# Fitting a helical minibinder to a BolA family regulator

A surface that mixes hydrocarbon, charge and exposed backbone poses a double problem: a partner must cover the nonpolar groups while compensating the polar ones for the water they lose. The target here, a bacterial BolA family transcriptional regulator, presented such a surface across its helices, strands and loops. All structures and binding effects below were computed rather than measured, and may be mistaken.

Target sequence: MASKKLKQKIYDSLKSGYFSETTDLVDVSDGFDDLVHVVIVSRKFDGKLARERHNLIWSELTKQLSNEEWGHVSLSIGASPEDVKTL

Starting binder: MKLKKLEEFDFKAFSKKLYEASLKFVKENNITDENKIEDVIWILAEYMVAYTISVYSSQGDDPKEIKEYIWKYVNEDALDEILEEILKELN

Co-folded model of the target and the binder:
Amino acid sequence: MASKKLKQKIYDSLKSGYFSETTDLVDVSDGFDDLVHVVIVSRKFDGKLARERHNLIWSELTKQLSNEEWGHVSLSIGASPEDVKTL
Amino acid sequence: MKLKKLEEFDFKAFSKKLYEASLKFVKENNITDENKIEDVIWILAEYMVAYTISVYSSQGDDPKEIKEYIWKYVNEDALDEILEEILKELN
Repeated sequence: MASKKLKQKIYDSLKSGYFSETTDLVDVSDGFDDLVHVVIVSRKFDGKLARERHNLIWSELTKQLSNEEWGHVSLSIGASPEDVKTL
Repeated sequence: MKLKKLEEFDFKAFSKKLYEASLKFVKENNITDENKIEDVIWILAEYMVAYTISVYSSQGDDPKEIKEYIWKYVNEDALDEILEEILKELN
């Protein structure tokens, strides 16, 4: 299981930084072993390709985290609110 | 003894699986728009890379190095080639 401190730091960094809108949803969960998965739902992803969304998340994470901390994020997915309307 | 060395990672097999999964998904869902096809490839790559990171990190490799090594290949070599091949197959 990933460190609770690391998951909280990732969540706080994202919600207080670029993805800080009250409508932005940030989900930080366990990957395998001590790795971390990040899913973000934000209108900042509207009209962007998946590659562009990935780059936004990576840029924010590398800006906020040490190399070791960032290295533990094995999956980072960005979705628009439109993407989740079909649940 | 199933230790896998990162420098011996089979990128050809990775690319083939990514191509096959992407083609299957776009055909089954009638996706023909080039940008949407690229997104399918990218999203499937995200999950394949996450799995790859988990395999090598469980053996003691540094997750940051795995991420950088595999994503470099996806960005520089695989994505555009797979997209081109899918577009050819759909035409």

The 91-residue binder met the target with its second and third helices. Each variant was made from, and compared with, the best design so far, called the incumbent.

## 1. Ser58Arg/Trp71Leu

Binder Ser58 only grazed target Asp33, whereas Trp71 lay against target His54 and Trp58. The sequence containing Ser58Arg/Trp71Leu was predicted to bind far more loosely. No reliable binding geometry emerged. Leucine may have been a poor substitute for a broad indole against aromatic neighbours, although the arginine could also have been responsible.

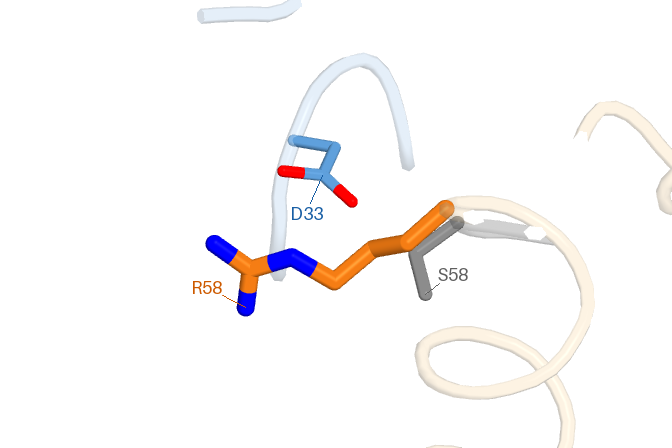
Ser58Arg beside target Asp33, with the old side chain gray, the new one orange and target residues blue. These views use one predicted model apiece and draw its polar contacts as dashes; some don't hold up in repeat predictions, and the text doesn't count them.

## 2. Trp42Met/Ile70Val

Binder Trp42 rested on target Ala50, Arg51 and His54, while Ile70 made no persistent target contact. When Trp42Met/Ile70Val was introduced, predicted binding improved, and the variant became the incumbent.

Met42 kept the same partners, and Val70 stayed out of the interface. Binder Glu38 gained a salt bridge to target Arg51, while binder Lys67 lost touch with target Gly71. The slimmer, flexible methionine may have let the arginine reach the glutamate, but neither mutation was tested alone.

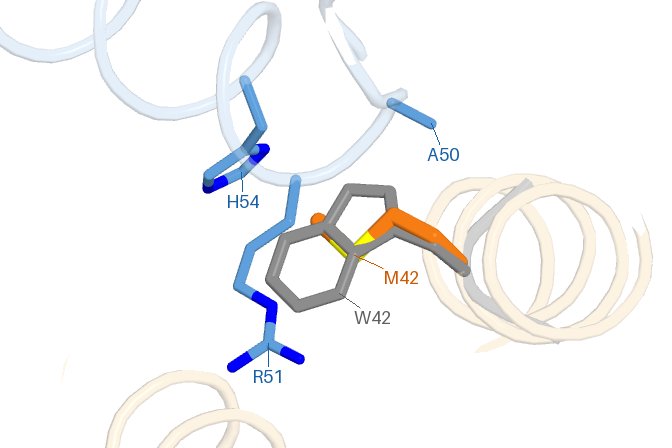
Trp42Met with target Ala50, Arg51 and His54.

## 3. Asn35Leu/Ile53Tyr

Binder Asn35 touched target Leu49, and Ile53 touched target Leu35 and Ser74. Compared with the incumbent, Asn35Leu/Ile53Tyr was predicted to reduce affinity greatly. The binder could not be placed with confidence. Tyrosine may have been too large for the isoleucine's space, though the loss of the polar asparagine could also have mattered.

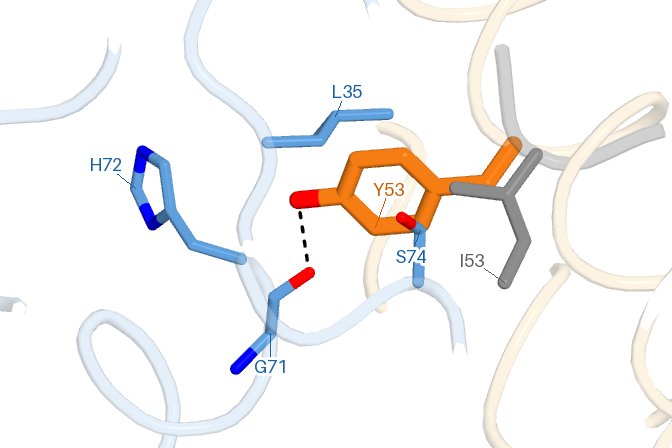
Ile53Tyr with target Leu35, Gly71, His72 and Ser74.

## 4. Met42Trp/Ala50Ser

Binder Met42 contacted target Ala50, Arg51 and His54, and the binder's own Ala50 sat against target Ser74 and Leu75. The sequence containing Met42Trp/Ala50Ser was computed to bind much more loosely.

Trp42 retained those partners, and Ser50 touched target Leu75 and hydrogen-bonded to the backbone of target Ser74. However, binder Ile53 parted from target Leu35, and binder Pro63 from target Gly71. The new bond perhaps failed to repay the cost of desolvating a hydroxyl, and the restored tryptophan may have added to the loss.

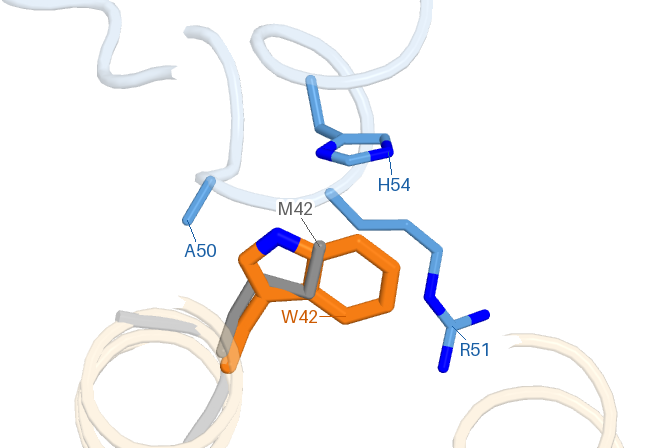
Met42Trp beside target Ala50, Arg51 and His54.

## 5. Asp39Arg/Tyr47Val

Binder Asp39 lay against target Leu49 and Ala50, hydrogen-bonding to the latter's backbone, and Tyr47 covered target Leu75. When Asp39Arg/Tyr47Val was introduced, modelled binding weakened severely. The arrangement of the complex was uncertain. Arginine cannot replace aspartate as an acceptor for a backbone NH, and valine lacks tyrosine's reach, so either mutation could have contributed.

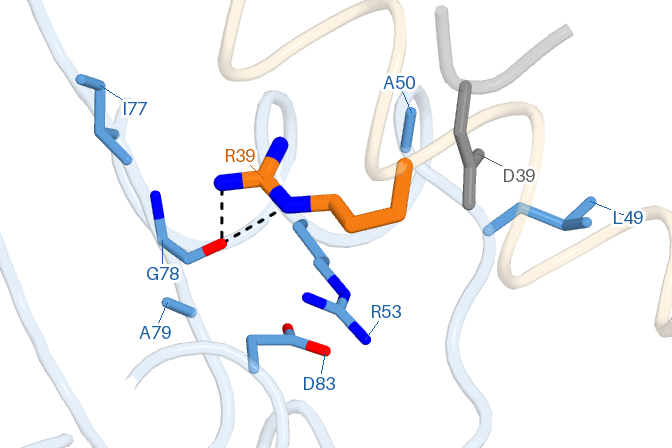
Asp39Arg among target residues including Leu49, Ala50, Arg53 and Asp83.

## 6. Asp39Leu/Lys64Gln

Binder Asp39 engaged target Leu49 and the backbone of target Ala50, while Lys64 touched target Asn67, Trp70 and Gly71. Relative to the incumbent, Asp39Leu/Lys64Gln was predicted to reduce affinity.

Leu39 met target Ala50 without a hydrogen bond, and Gln64 reached only target Asn67. Other contacts shifted: binder Asn35 left target Leu49, binder Ile43 moved from target Ala50 to Ile77, and binder Glu46 traded its packing against target His54 for Leu75 and a hydrogen bond to the Ser76 backbone. This suggested that the aspartate had helped to hold the second helix in register.

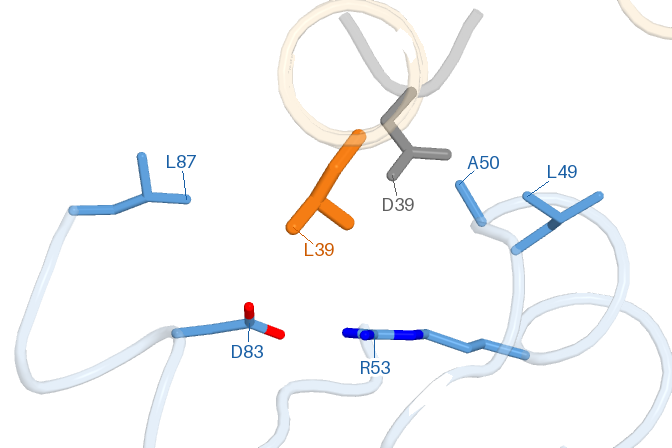
Asp39Leu with target Leu49, Ala50, Arg53, Asp83 and Leu87.

## 7. Glu38Arg/Lys67Gln

Binder Glu38 paired with target Arg51. Binder Lys67 lay along target Trp58 and Trp70 and hydrogen-bonded to the backbone of target Trp70 and Val73. The sequence containing Glu38Arg/Lys67Gln was expected to bind far more loosely. It yielded no dependable complex. Glutamine, shorter and neutral, probably served the backbone carbonyls less well than lysine, and Arg38 may have repelled the target's arginine.

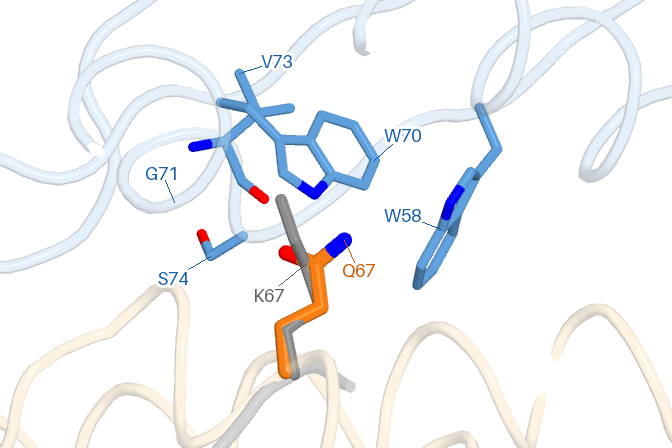
Lys67Gln, overlaid on the incumbent's pose, with target Trp58, Trp70, Gly71, Val73 and Ser74.

## 8. Glu46Arg/Ala50Leu

Binder Glu46 hydrogen-bonded to target His54 and also touched Ile77, while binder Ala50 faced target Ser74 and Leu75. When Glu46Arg/Ala50Leu was introduced, predicted binding was greatly weakened. No binding mode could be assigned with confidence. Charge reversal beside the histidine and crowding by the leucine were both plausible causes.

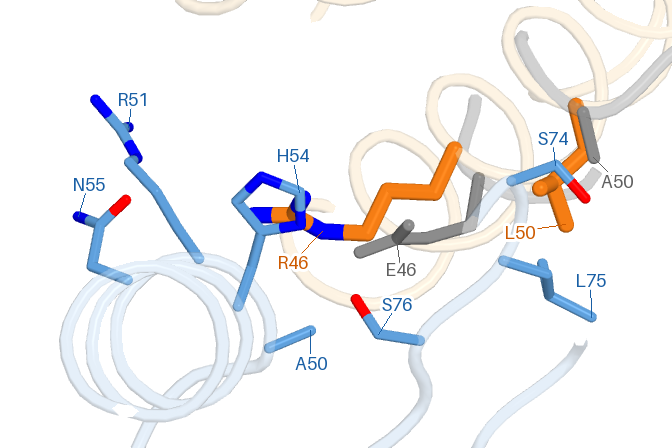
Glu46Arg/Ala50Leu, overlaid on the incumbent's pose, with target residues including His54, Ser74 and Leu75.

## 9. Asp39Tyr/Ala50Ser

Binder Asp39 accepted a hydrogen bond from the backbone of target Ala50, and the methyl of binder Ala50 met target Ser74 and Leu75. Against the incumbent, Asp39Tyr/Ala50Ser was predicted to lower affinity sharply. Its contacts could not be established. The result resembled earlier losses involving Ser50 or removal of Asp39, without separating the two.

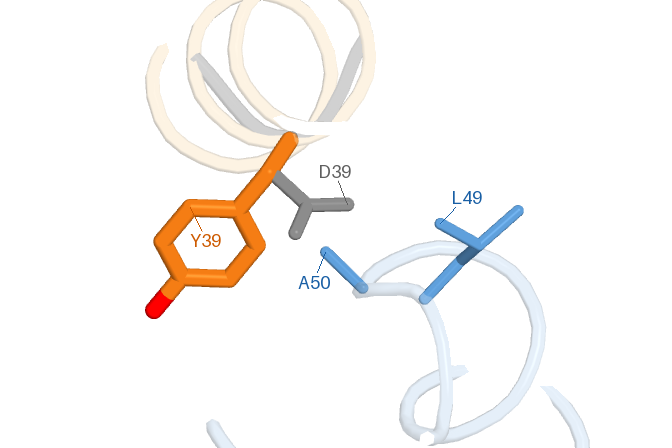
Asp39Tyr, overlaid on the incumbent's pose, with target Leu49 and Ala50.

## 10. Met42Trp/Ala50Asp

Binder Met42 lay on target Ala50, Arg51 and His54, and binder Ala50 on target Ser74 and Leu75. The sequence containing Met42Trp/Ala50Asp was predicted to bind about as tightly as the incumbent, which was retained.

Trp42 kept the methionine's partners. Asp50 added target Phe32 and His37 to the alanine's contacts and hydrogen-bonded to target His37 and Ser74, while binder Glu46, Pro63 and Trp71 each lost some packing. Since variant 4 differed only at position 50, aspartate was favored over serine in this background, perhaps because its carboxylate could reach the histidine.

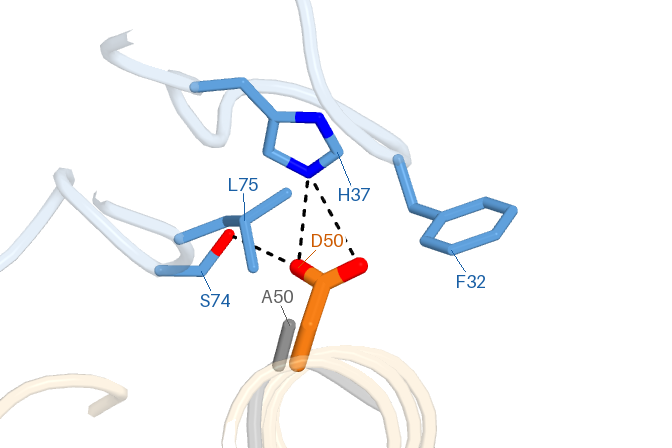
Ala50Asp with target Phe32, His37, Ser74 and Leu75.

## 11. Glu46Ala/Leu79Pro

Binder Glu46 engaged target His54 and Ile77, and Leu79 leaned on target Arg51. When Glu46Ala/Leu79Pro was introduced, computed binding became far weaker. The binder's placement was unresolved. Alanine cannot reproduce the glutamate's hydrogen bond, and proline tends to disrupt helices, so either might have explained the loss.

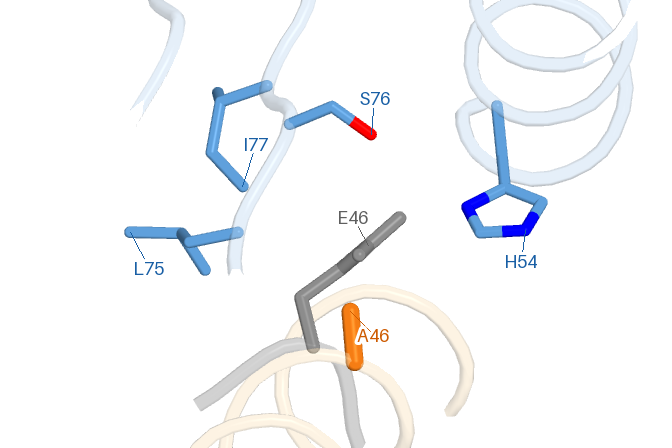
Glu46Ala, overlaid on the incumbent's pose, with target His54, Leu75, Ser76 and Ile77.

## 12. Ser54Leu/Lys67Trp

Binder Ser54 touched target Phe32, while Lys67 ran along target Trp58 and Trp70 to the target backbone. Compared with the incumbent, Ser54Leu/Lys67Trp was predicted to reduce affinity greatly. No trustworthy geometry was obtained. A rigid indole was unlikely to mimic lysine's slender chain and charged tip, though the leucine's share remained unknown.

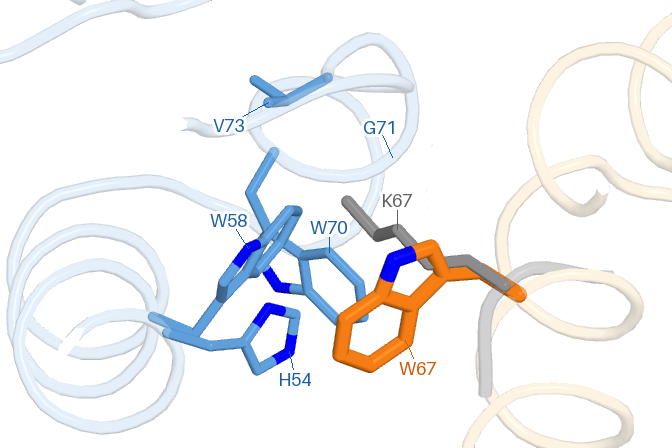
Lys67Trp with target His54, Trp58, Trp70, Gly71 and Val73.

## 13. Ser54Glu/Lys64Leu

Binder Ser54 contacted target Phe32, and Lys64 contacted target Asn67, Trp70 and Gly71. The sequence containing Ser54Glu/Lys64Leu was predicted to bind more tightly and became the incumbent.

Glu54 lay against target Phe32 and Leu35 and hydrogen-bonded to target His37 and Ser74, while Leu64 retained target Asn67 and Gly71. Binder Ser58 gained contact with target Phe32, and binder Ile53 lost target Leu35. Glutamate plausibly suited this mixed patch, offering methylenes to the nonpolar groups and a carboxylate to the polar ones, but the leucine may have shared the credit.

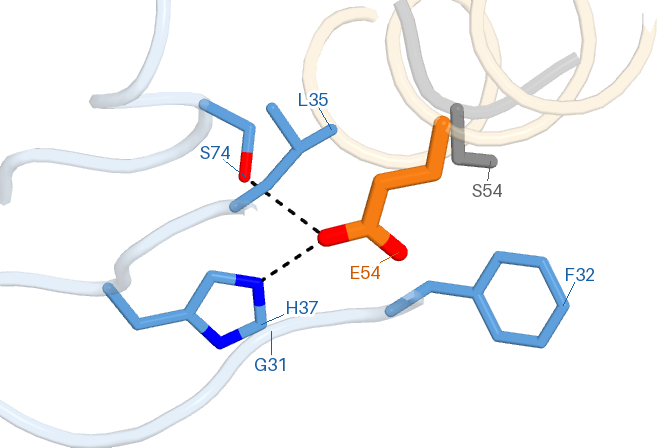
Ser54Glu with target Gly31, Phe32, Leu35, His37 and Ser74.

## 14. Glu54Thr/Pro63Ser

Binder Glu54 bridged target His37 and Ser74 beside Phe32 and Leu35, and Pro63 rested on target Leu35 and Gly71. When Glu54Thr/Pro63Ser was introduced, modelled binding was greatly weakened.

Thr54 touched only target Phe32, Ser63 scarcely reached target Gly71, and binder Ser58 withdrew from target Phe32. Loss of the carboxylate, of the proline ring's packing, or of both was the likely cause.

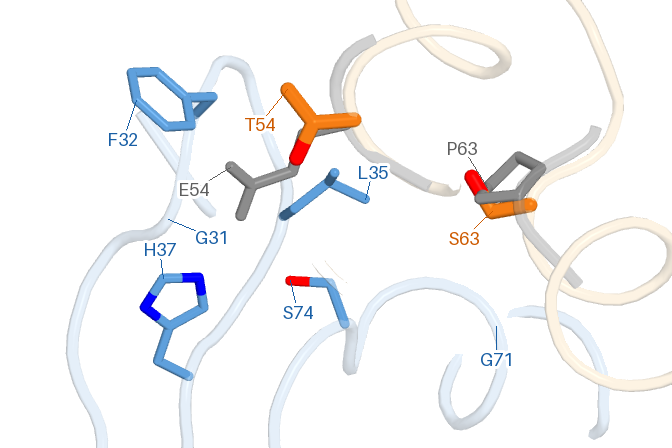
Glu54Thr/Pro63Ser with target residues including Phe32, Leu35, His37, Gly71 and Ser74.

## 15. Glu38Lys/Glu54Asp

Binder Glu38 formed the salt bridge to target Arg51, and Glu54 hydrogen-bonded to target His37 and Ser74. Glu38Lys/Glu54Asp was predicted to roughly preserve affinity, and the incumbent stayed.

Lys38 merely brushed target Leu49, Asp54 touched only target Phe32, and binder Ala50 lost target Ser74. The contacts did not explain this tolerance, which cautioned against treating the lost salt bridge or hydrogen bonds as essential.

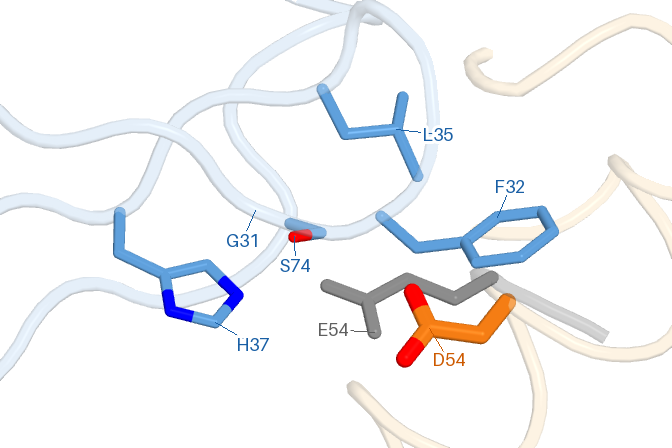
Glu54Asp with target Gly31, Phe32, Leu35, His37 and Ser74.

## 16. Pro63Trp/Lys67Arg

Binder Pro63 sat on target Leu35 and Gly71, and Lys67 lay beside target Trp58 while bonding to the backbone of target Trp70 and Val73. The sequence containing Pro63Trp/Lys67Arg was predicted to bind far more loosely.

Trp63 found no lasting contact, Arg67 kept only target Trp58, and binder Trp71 lost that same residue. Positive charge alone apparently did not secure the backbone bonds, although the bulky Trp63 may itself have displaced the third helix.

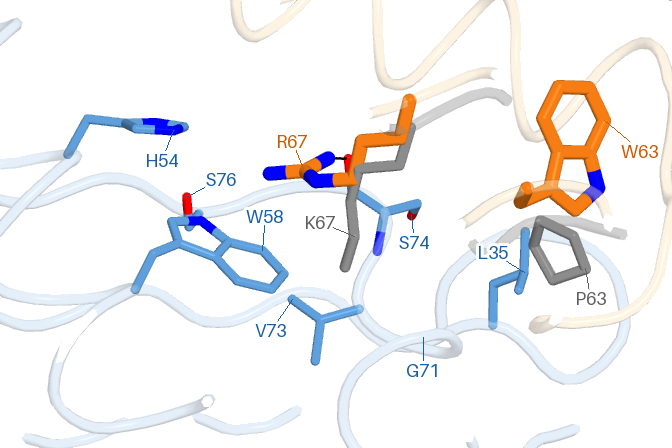
Pro63Trp/Lys67Arg with target residues including Leu35, Trp58, Gly71 and Val73.

## What the predictions favored

The best design was variant 13, which carried Trp42Met/Ser54Glu/Lys64Leu/Ile70Val. It was predicted to bind far better than the starting binder, with a confidently modelled interface.

Final binder: MKLKKLEEFDFKAFSKKLYEASLKFVKENNITDENKIEDVIMILAEYMVAYTIEVYSSQGDDPLEIKEYVWKYVNEDALDEILEEILKELN

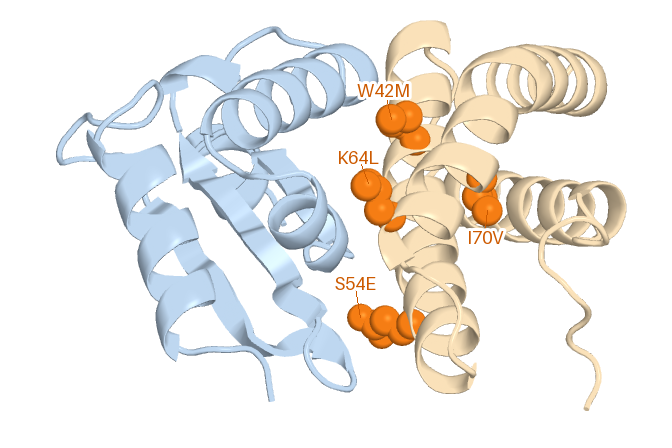
The final complex, with the target pale blue, the binder pale orange and side chains that differ from the start as orange spheres.

On the binder's second helix, the predictions favored carboxylates facing hydrogen-bond donors: Asp39 at the backbone of target Ala50, Glu46 at target His54, and Glu54 at target His37 and Ser74. Aspartate at 54 was tolerated alongside Lys38, despite the lost bonds. Among these polar contacts, the favored design set flexible Met42 against target Ala50, Arg51 and His54, and binder Tyr47, Ala50 and Ile53 over the target's Ser74–Leu75 stretch. Aspartate at binder position 50 was also accommodated, together with Trp42.

On the third helix, the predictions favored compact Pro63 against target Leu35 and Gly71, Leu64 beside target Asn67, and aromatic Trp71 against target His54 and Trp58. Binder Lys67 answered both demands of the site, laying hydrocarbon along the target's tryptophans and presenting its ammonium group to backbone carbonyls.

The predictions disfavored every variant that replaced binder Asp39, Glu46, Pro63 or Lys67, as well as those with serine or leucine at 50, tyrosine at 53, leucine at 71 or proline at 79. Because mutations always came in pairs, these preferences remained inferences, best supported where different substitutions at one position pointed the same way.